Side-chain replacements in a minibinder against a GreA/GreB family elongation factor

The binder covered an acidic surface, made of strands and a short loop, on a GreA/GreB family elongation factor from a Myxococcales bacterium. All structures and outcomes here were computed, and none was confirmed by experiment.

Target sequence: MSIDKLPTTPAGLRRLNQRLAAARQRYLDICADNEDAAGAGDTSVWHDNFAYEENQRQMHAAARTVRDLEHLLRRMQVVHPVERPSQATVGTEVTFSDEDGEEHRWILGGYEDSDPAEGRVAYTTPLGQALMGARPGELRQWPRGGRRVEIEITAICRAHSETSA

Starting binder sequence: MIEQLEAKKAELEAIFERDPEEGIRLYYQFAAEFEARHMQQPKEELSPEMKELHQGYGKFAFAIRKLIYQYRQAKAAAAQ

A model of the two together, with the target as the first chain:
Amino acid sequence: MSIDKLPTTPAGLRRLNQRLAAARQRYLDICADNEDAAGAGDTSVWHDNFAYEENQRQMHAAARTVRDLEHLLRRMQVVHPVERPSQATVGTEVTFSDEDGEEHRWILGGYEDSDPAEGRVAYTTPLGQALMGARPGELRQWPRGGRRVEIEITAICRAHSETSA
Amino acid sequence: MIEQLEAKKAELEAIFERDPEEGIRLYYQFAAEFEARHMQQPKEELSPEMKELHQGYGKFAFAIRKLIYQYRQAKAAAAQ
């Protein structure tokens, strides 16, 4: 029985790998800075123990970040929605309307993969949870800033930008 | 045209109250005709007046489709 798998999209996995690469580079840069400081000023640099201790804290924090992202990557399960999905899942784009006649369109993103500027919301957020599993024609309640907004799901499609190779 | 939608909403609500299946049929017939006649422009090309019409239609459609959804849920529950 499968447990503790975290869904994401192909694009979400690529974004996570990019985050990991950046974190690794930051760790290496911090390590290089510490070696330069120790080599260049050896005993004279010892007079600035606060700066040395701060660099050590930064190095350890960067290492933890790399380790946490590697752990997260191993938990990812890439999902591939069918061409014509019948339900909202990670990797689908959901269109819905509200009582005021406003239309909303959101891509359901994977674990911790929200980006509102790109129209993507993680399945774990209040909006994401209101959409998960919904079918066209269903009414759902969206908890929004202490209020509950009534919405109707009007269309669901595969989010090609998220699921393309 | 917003007044037309408000009048249609009241008409459909009255029909739905006495005969929900007929109300559903008439709603979808009206919606298809309205969308074909008035809502074929891409959203990016809408004038402010056409944007207001689209929102007004959206409010109308939401109100009626909510009644349809509630009716279908009640009907399904009664069948159990």

The 80-residue binder met this surface mainly through its third helix, which held every replaced position except Lys43. Residues numbered above 80 belong to the target, and the rest to the binder. Each variant was built on and compared with the working design, the best one up to that point.

1. Gly58→Glu + Lys59→Gln. Gly58 had grazed Gly101, and Lys59 had rested against Asp100 in the target's loop. Predicted affinity was reduced. Glu58 packed on Gly101, displacing the contact made by Gln55, and Gln59 hydrogen-bonded to the Asp100 backbone. Adding negative charge and removing positive charge beside an acidic loop probably outweighed these gains.

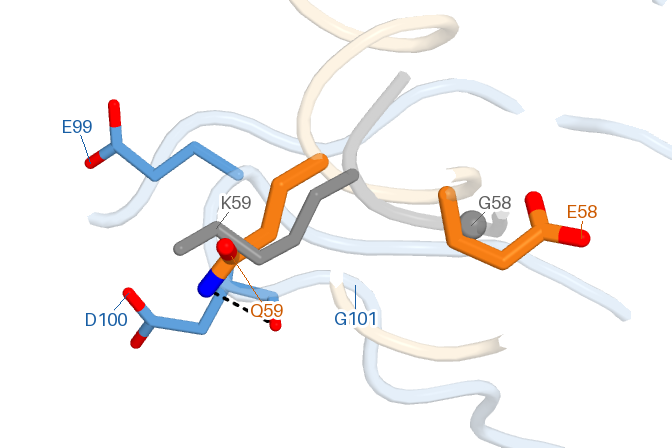
Lys59→Gln and Gly58→Glu near Glu99, Asp100 and Gly101, with old side chains gray, new ones orange and target residues blue. These views use one predicted model apiece and draw its polar contacts as dashes; the discussion ignores those that don't recur across predictions.

2. Lys43→Arg + Arg65→Tyr. Lys43, in a binder loop, had formed a salt bridge with Glu103, and Arg65 another with Glu152. Grafting on the pair greatly loosened the modelled grip. Arg43 kept its bridge, while Tyr65 packed on Gly137, Leu139 and Glu152 and hydrogen-bonded to the Gly137 backbone. These contacts apparently could not replace the charge pairing with Glu152.

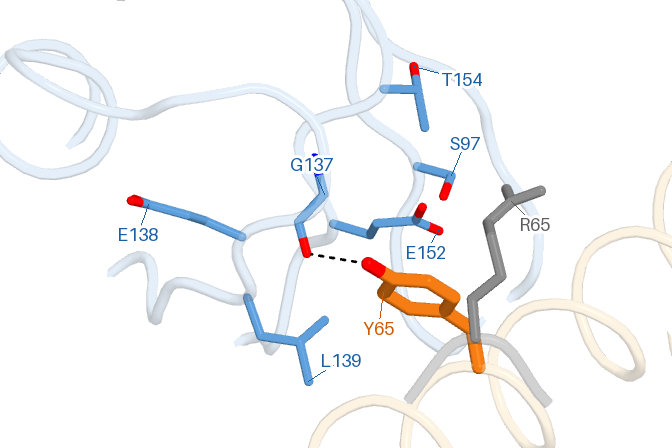
Arg65→Tyr near Ser97, Gly137, Glu138, Leu139, Glu152 and Thr154.

3. Phe62→Lys + Arg65→Asn. Phe62 had lain across Ser97, Asp98, Glu99, Glu150, Ile151 and Glu152, beside the Arg65 bridge. The pair was computed to be strongly unfavorable. No reliable binding arrangement emerged, plausibly because both the broad ring and the bridging charge were gone.

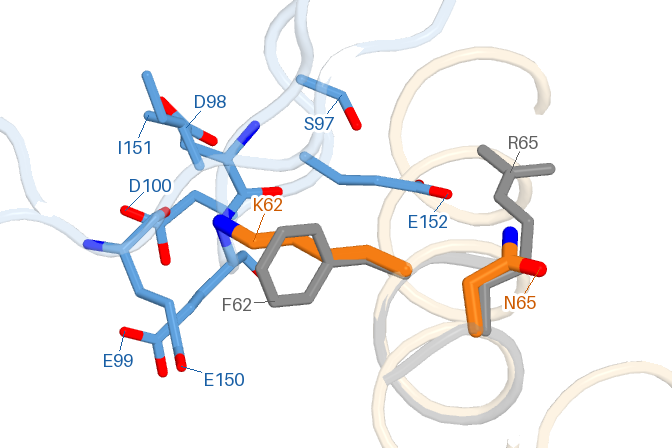
Phe62→Lys and Arg65→Asn, overlaid on the earlier pose, near Ser97–Asp100 and Glu150–Glu152.

4. Gln55→Leu + Tyr69→Gln. Gln55 had touched Gly101 and hydrogen-bonded to Glu102 and the Asp100 backbone, while Tyr69 had leaned on Glu138 and Leu139. Predicted affinity improved, and this became the working design. Leu55 packed on Gly101 and Glu102. Gln69 touched Gly137 and Leu139 and hydrogen-bonded to Glu152. Nonpolar packing at one end and a new polar bond at the other may both have helped, but their shares were not separated.

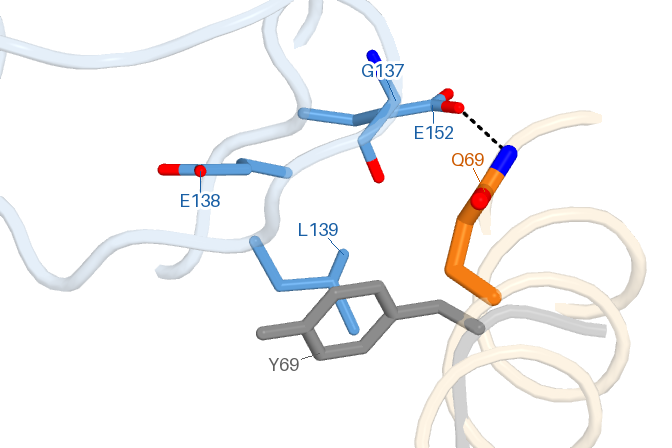
Tyr69→Gln near Gly137, Glu138, Leu139 and Glu152.

5. Lys43→Ala + Phe62→Tyr. Lys43 had paired with Glu103 at the outset, and Phe62 had spanned the strands. The modelled grip became far looser, and the binder could not be placed with confidence. Tyrosine's hydroxyl may have been hard to accommodate near the target's carboxylates, though the loss of lysine could also have mattered.

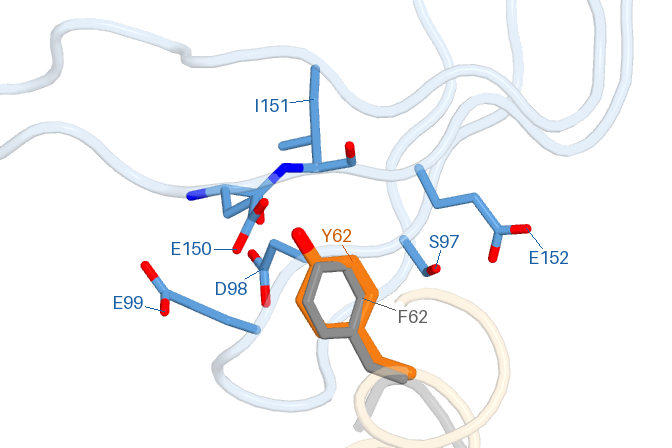
Phe62→Tyr, overlaid on the earlier pose, near Ser97–Glu99 and Glu150–Glu152.

6. Phe62→Asn + Arg65→Lys. Both old residues had packed on Glu152, with Arg65 also pairing with its charge. The prediction was strongly unfavorable, and the complex was left uncertain. Lysine preserved the charge, so suspicion fell mainly on the small, polar asparagine that replaced the ring.

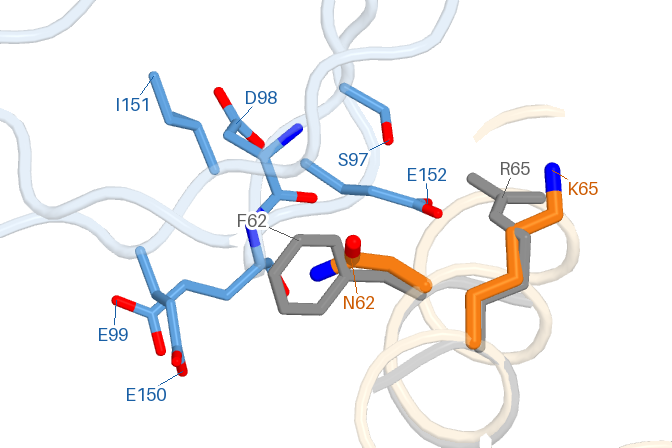
Phe62→Asn and Arg65→Lys, overlaid on the earlier pose, near Ser97–Glu99 and Glu150–Glu152.

7. Leu55→Val + Gln69→Met. Leu55 had covered Gly101 and Glu102, and Gln69 had touched Gly137 and Leu139 while bonding to Glu152. Expected affinity fell. Val55 only brushed Asp100 and Gly101, and Met69 kept just the Leu139 contact. Shorter reach and a lost hydrogen bond were the likely costs.

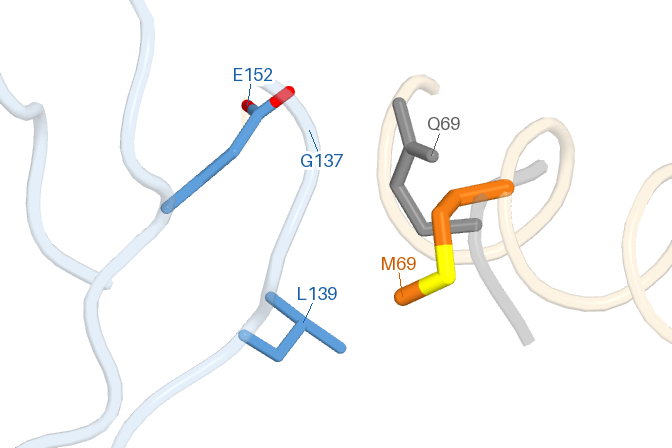
Gln69→Met near Gly137, Leu139 and Glu152.

8. Phe62→Tyr + Arg65→Gln. Phe62 had sat over the strands, and Arg65 had bridged to Glu152. Grafting these on sharply weakened the predicted grip. As in variant 5, which also carried Tyr62, no dependable pose was found. Neutral glutamine could not have supplied a salt bridge either.

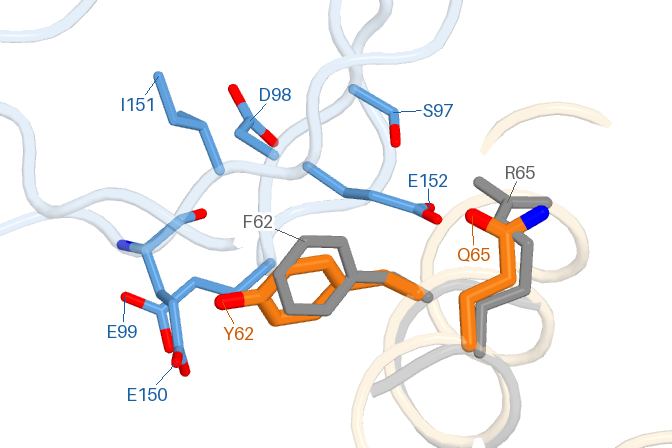
Phe62→Tyr and Arg65→Gln, overlaid on the earlier pose, near Ser97–Glu99 and Glu150–Glu152.

9. Gly58→Val + Phe62→Met. Gly58 had lain just within reach of Gly101, a helical turn from Phe62 and its patch. The pair was modelled as highly unfavorable, with no convincing placement. Methionine is nonpolar but lacks a flat face, and valine may have crowded the loop or destabilized the helix.

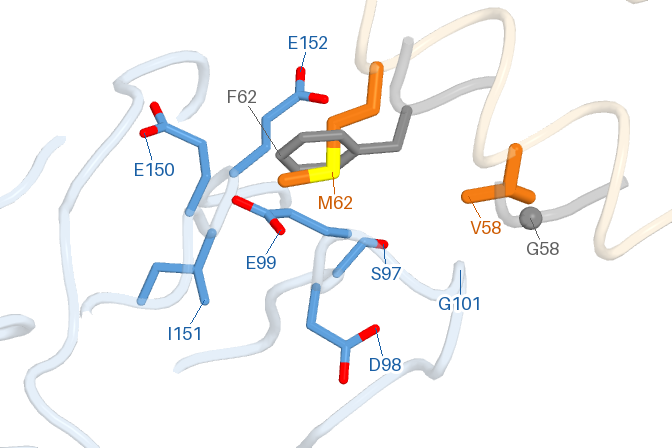
Phe62→Met and Gly58→Val near Ser97–Glu99, Gly101 and Glu150–Glu152.

10. Lys59→Arg + Gln73→Arg. Lys59 had packed on Asp100, whereas Gln73 had made no lasting contact. Predicted affinity rose, and both replacements entered the working design. Arg59 stayed on Asp100, Arg73 skimmed Gly137, Glu138 and Leu139, and Gln69 now packed on Glu152 as well. No new salt bridge appeared, so general attraction to the acidic surface was one possible explanation.

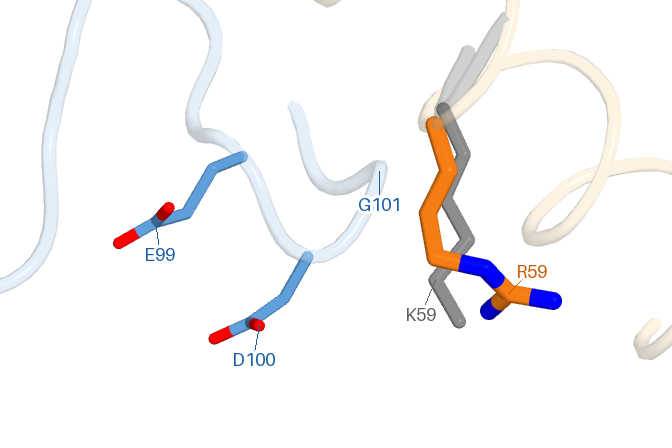
Lys59→Arg near Glu99, Asp100 and Gly101.

11. Leu55→His + Arg65→Met. In the updated design, Leu55 had rested on Glu102 and Arg65 had still bridged to Glu152. The computed grip loosened greatly, and the binder's position became unreliable. Methionine offered length without charge, which again suggested a need for that bridge, although histidine may have contributed.

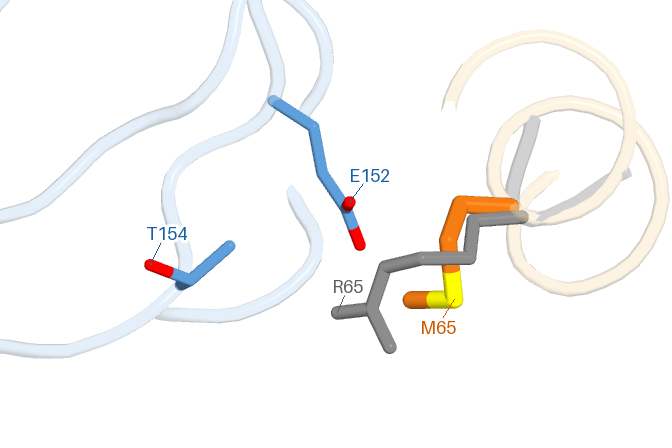
Arg65→Met, overlaid on the earlier pose, near Glu152 and Thr154.

12. Phe62→Leu + Lys66→Leu. Next to the Phe62 patch, Lys66 had packed on Leu139 and Glu150 and formed a salt bridge with the latter. The pair was predicted to be very unfavorable, and no trustworthy complex resulted. Nonpolar bulk apparently did not substitute for the ring, the charge, or both.

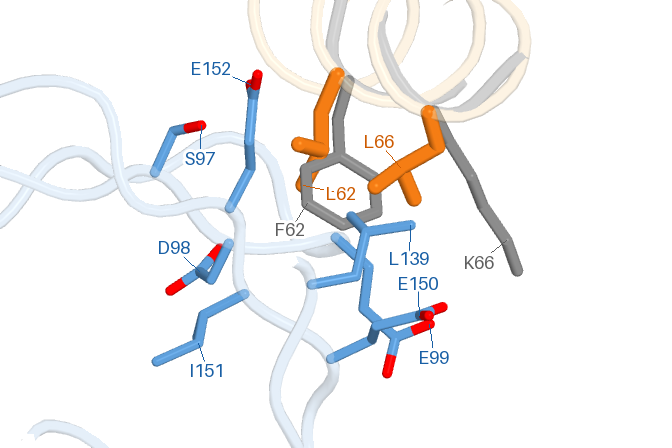
Phe62→Leu and Lys66→Leu, overlaid on the earlier pose, near Ser97–Glu99, Leu139 and Glu150–Glu152.

13. Leu55→Val + Lys66→Leu. Leu55 had touched Glu102, and Lys66 had reached Leu139 and Glu150. Expected affinity dropped steeply, leaving no well-defined pose even with Phe62 intact. Val55 had accompanied a smaller loss in variant 7, which pointed toward the missing Glu150 bridge, though the backgrounds differed.

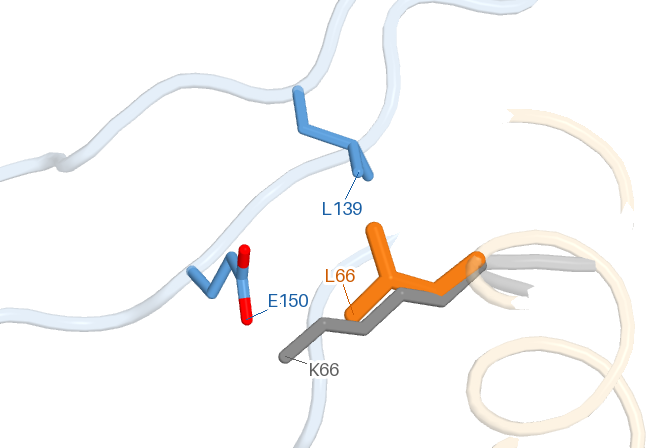
Lys66→Leu, overlaid on the earlier pose, near Leu139 and Glu150.

14. Leu55→Tyr + Gln69→Gly. Leu55 had lain against Glu102, while Gln69 had packed on Gly137 and Glu152 and hydrogen-bonded to the glutamate. Grafting on the pair left the modelled grip much weaker and the placement doubtful. Glycine removed the bonding group and tends to destabilize helices, and tyrosine may have been too bulky.

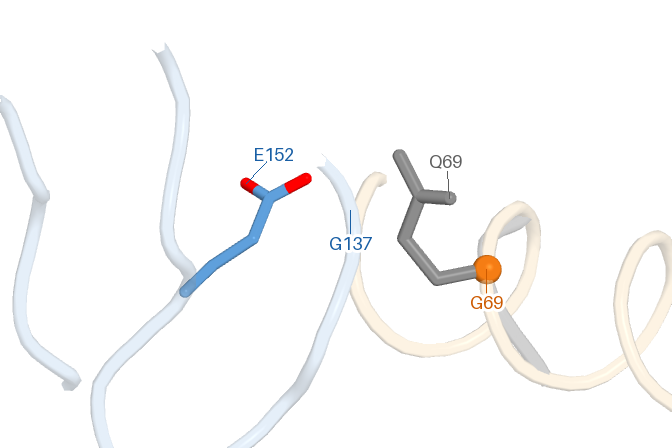
Gln69→Gly, overlaid on the earlier pose, near Gly137 and Glu152.

15. Gln69→Arg + Gln70→Glu. Gln69 had engaged Gly137 and Glu152, and Gln70 had lightly touched Leu139. The computed effect was strongly unfavorable. Arg69 bridged to Glu152, bonded to the Gly137 backbone and packed on Leu139, but Arg65 lost its packing on Glu152, and Glu70 made no stable contact. The arginines may have competed for one carboxylate, while Glu70 added charge that this surface would repel.

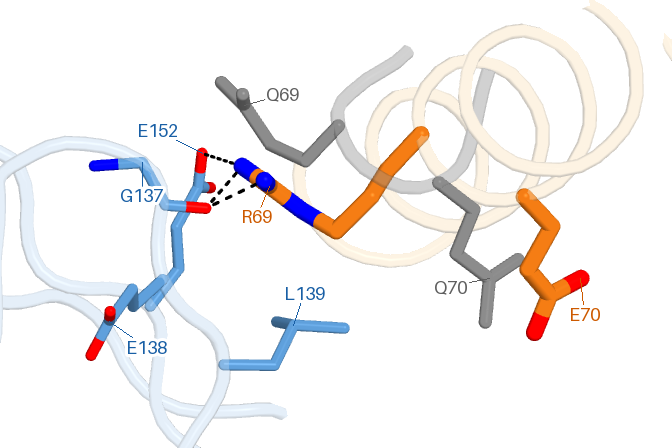
Gln69→Arg and Gln70→Glu near Gly137, Glu138, Leu139 and Glu152.

16. His54→Tyr + Arg59→Tyr. His54 had grazed Gly101, and Arg59 had packed on Asp100. Predicted affinity was greatly reduced, and no credible arrangement was found. As in variant 1, the acidic loop lost a positive neighbor, and the two large rings may also have crowded it.

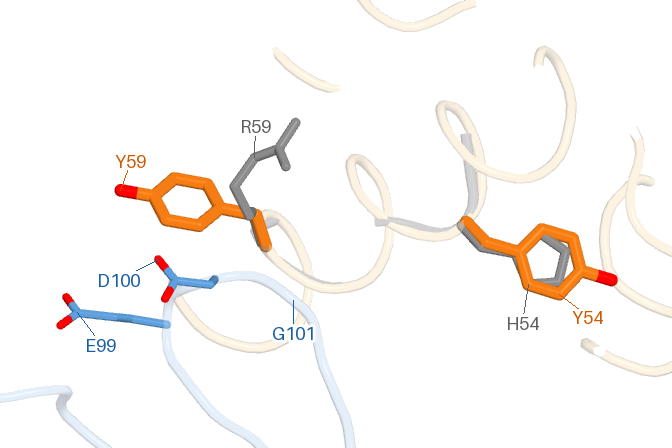
Arg59→Tyr and His54→Tyr, overlaid on the earlier pose, near Glu99, Asp100 and Gly101.

17. Phe62→His + Lys66→Asn. Phe62 had covered the strands, with Lys66 bridging to Glu150 alongside. The modelled grip slackened drastically, and the pose was uncertain. Histidine's ring is smaller and more polar, and asparagine is short and neutral, so both contacts probably suffered.

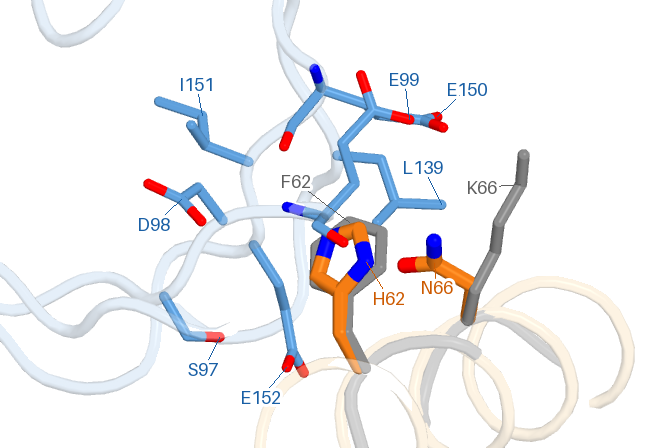
Phe62→His and Lys66→Asn, overlaid on the earlier pose, near Ser97–Glu99, Leu139 and Glu150–Glu152.

18. Leu55→Thr + Lys66→Arg. Leu55 had packed on Glu102, and Lys66 on Leu139 and Glu150. The pair was predicted to be highly unfavorable. Thr55 only skimmed Asp100 and Gly101, while Arg66 bridged to Glu99 and Glu150 but lost lysine's packing. Arg59 gained a bond to the Asp100 backbone, and Gln69 left Glu152 for Leu139. The lost packing and the broken Gln69 hydrogen bond seemed to outweigh the added polar contacts.

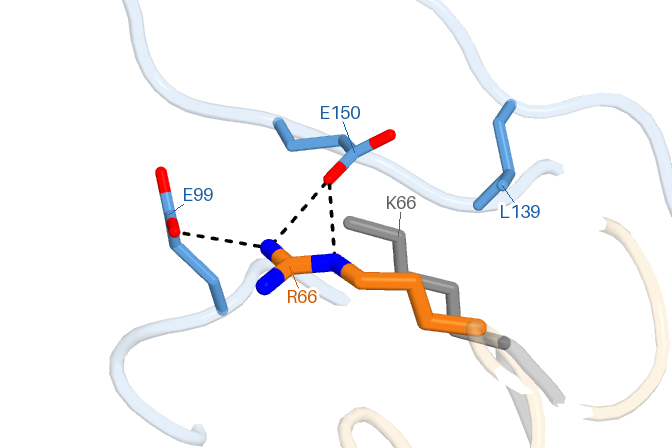
Lys66→Arg near Glu99, Leu139 and Glu150.

The best design overall was variant 10, carrying Gln55→Leu + Lys59→Arg + Tyr69→Gln + Gln73→Arg. Its interface was modelled with confidence, and it was predicted to bind far better than the starting design.

Final binder sequence: MIEQLEAKKAELEAIFERDPEEGIRLYYQFAAEFEARHMQQPKEELSPEMKELHLGYGRFAFAIRKLIQQYRRAKAAAAQ

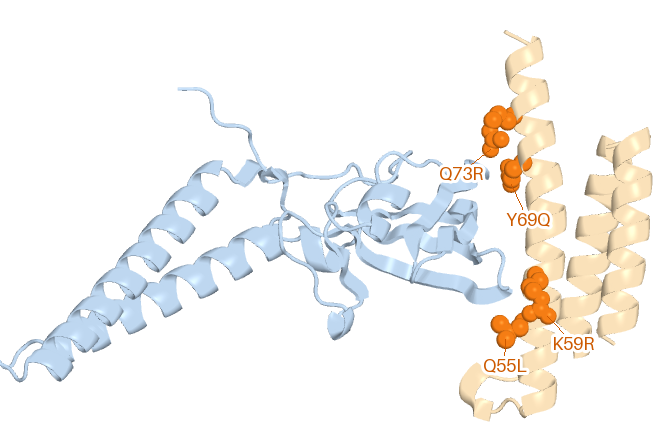
The final complex, with the target pale blue, the binder pale orange and side chains that differ from the start as orange spheres.

Because replacements came in pairs, the preferences at single positions remained inferences. The predictions favored a helix with phenylalanine at 62, covering the target's Ser97–Glu99 and Glu150–Glu152. Beside it, they favored arginine at 65 pairing with Glu152, and lysine at 66 pairing with Glu150 while packing on Leu139. Toward the ends, they favored leucine at 55 against Glu102, a positive side chain at 59 over Asp100, neutral glutamine at 69 bonding to Glu152, and possibly arginine at 73.

The changes to avoid, by the same predictions, were any substitute tried for Phe62, loss of positive charge at 59, 65 or 66, short branched or aromatic side chains at 55, and added glutamate at 58 or 70. Extra salt bridges were not favored where they came at the expense of existing packing and hydrogen bonds.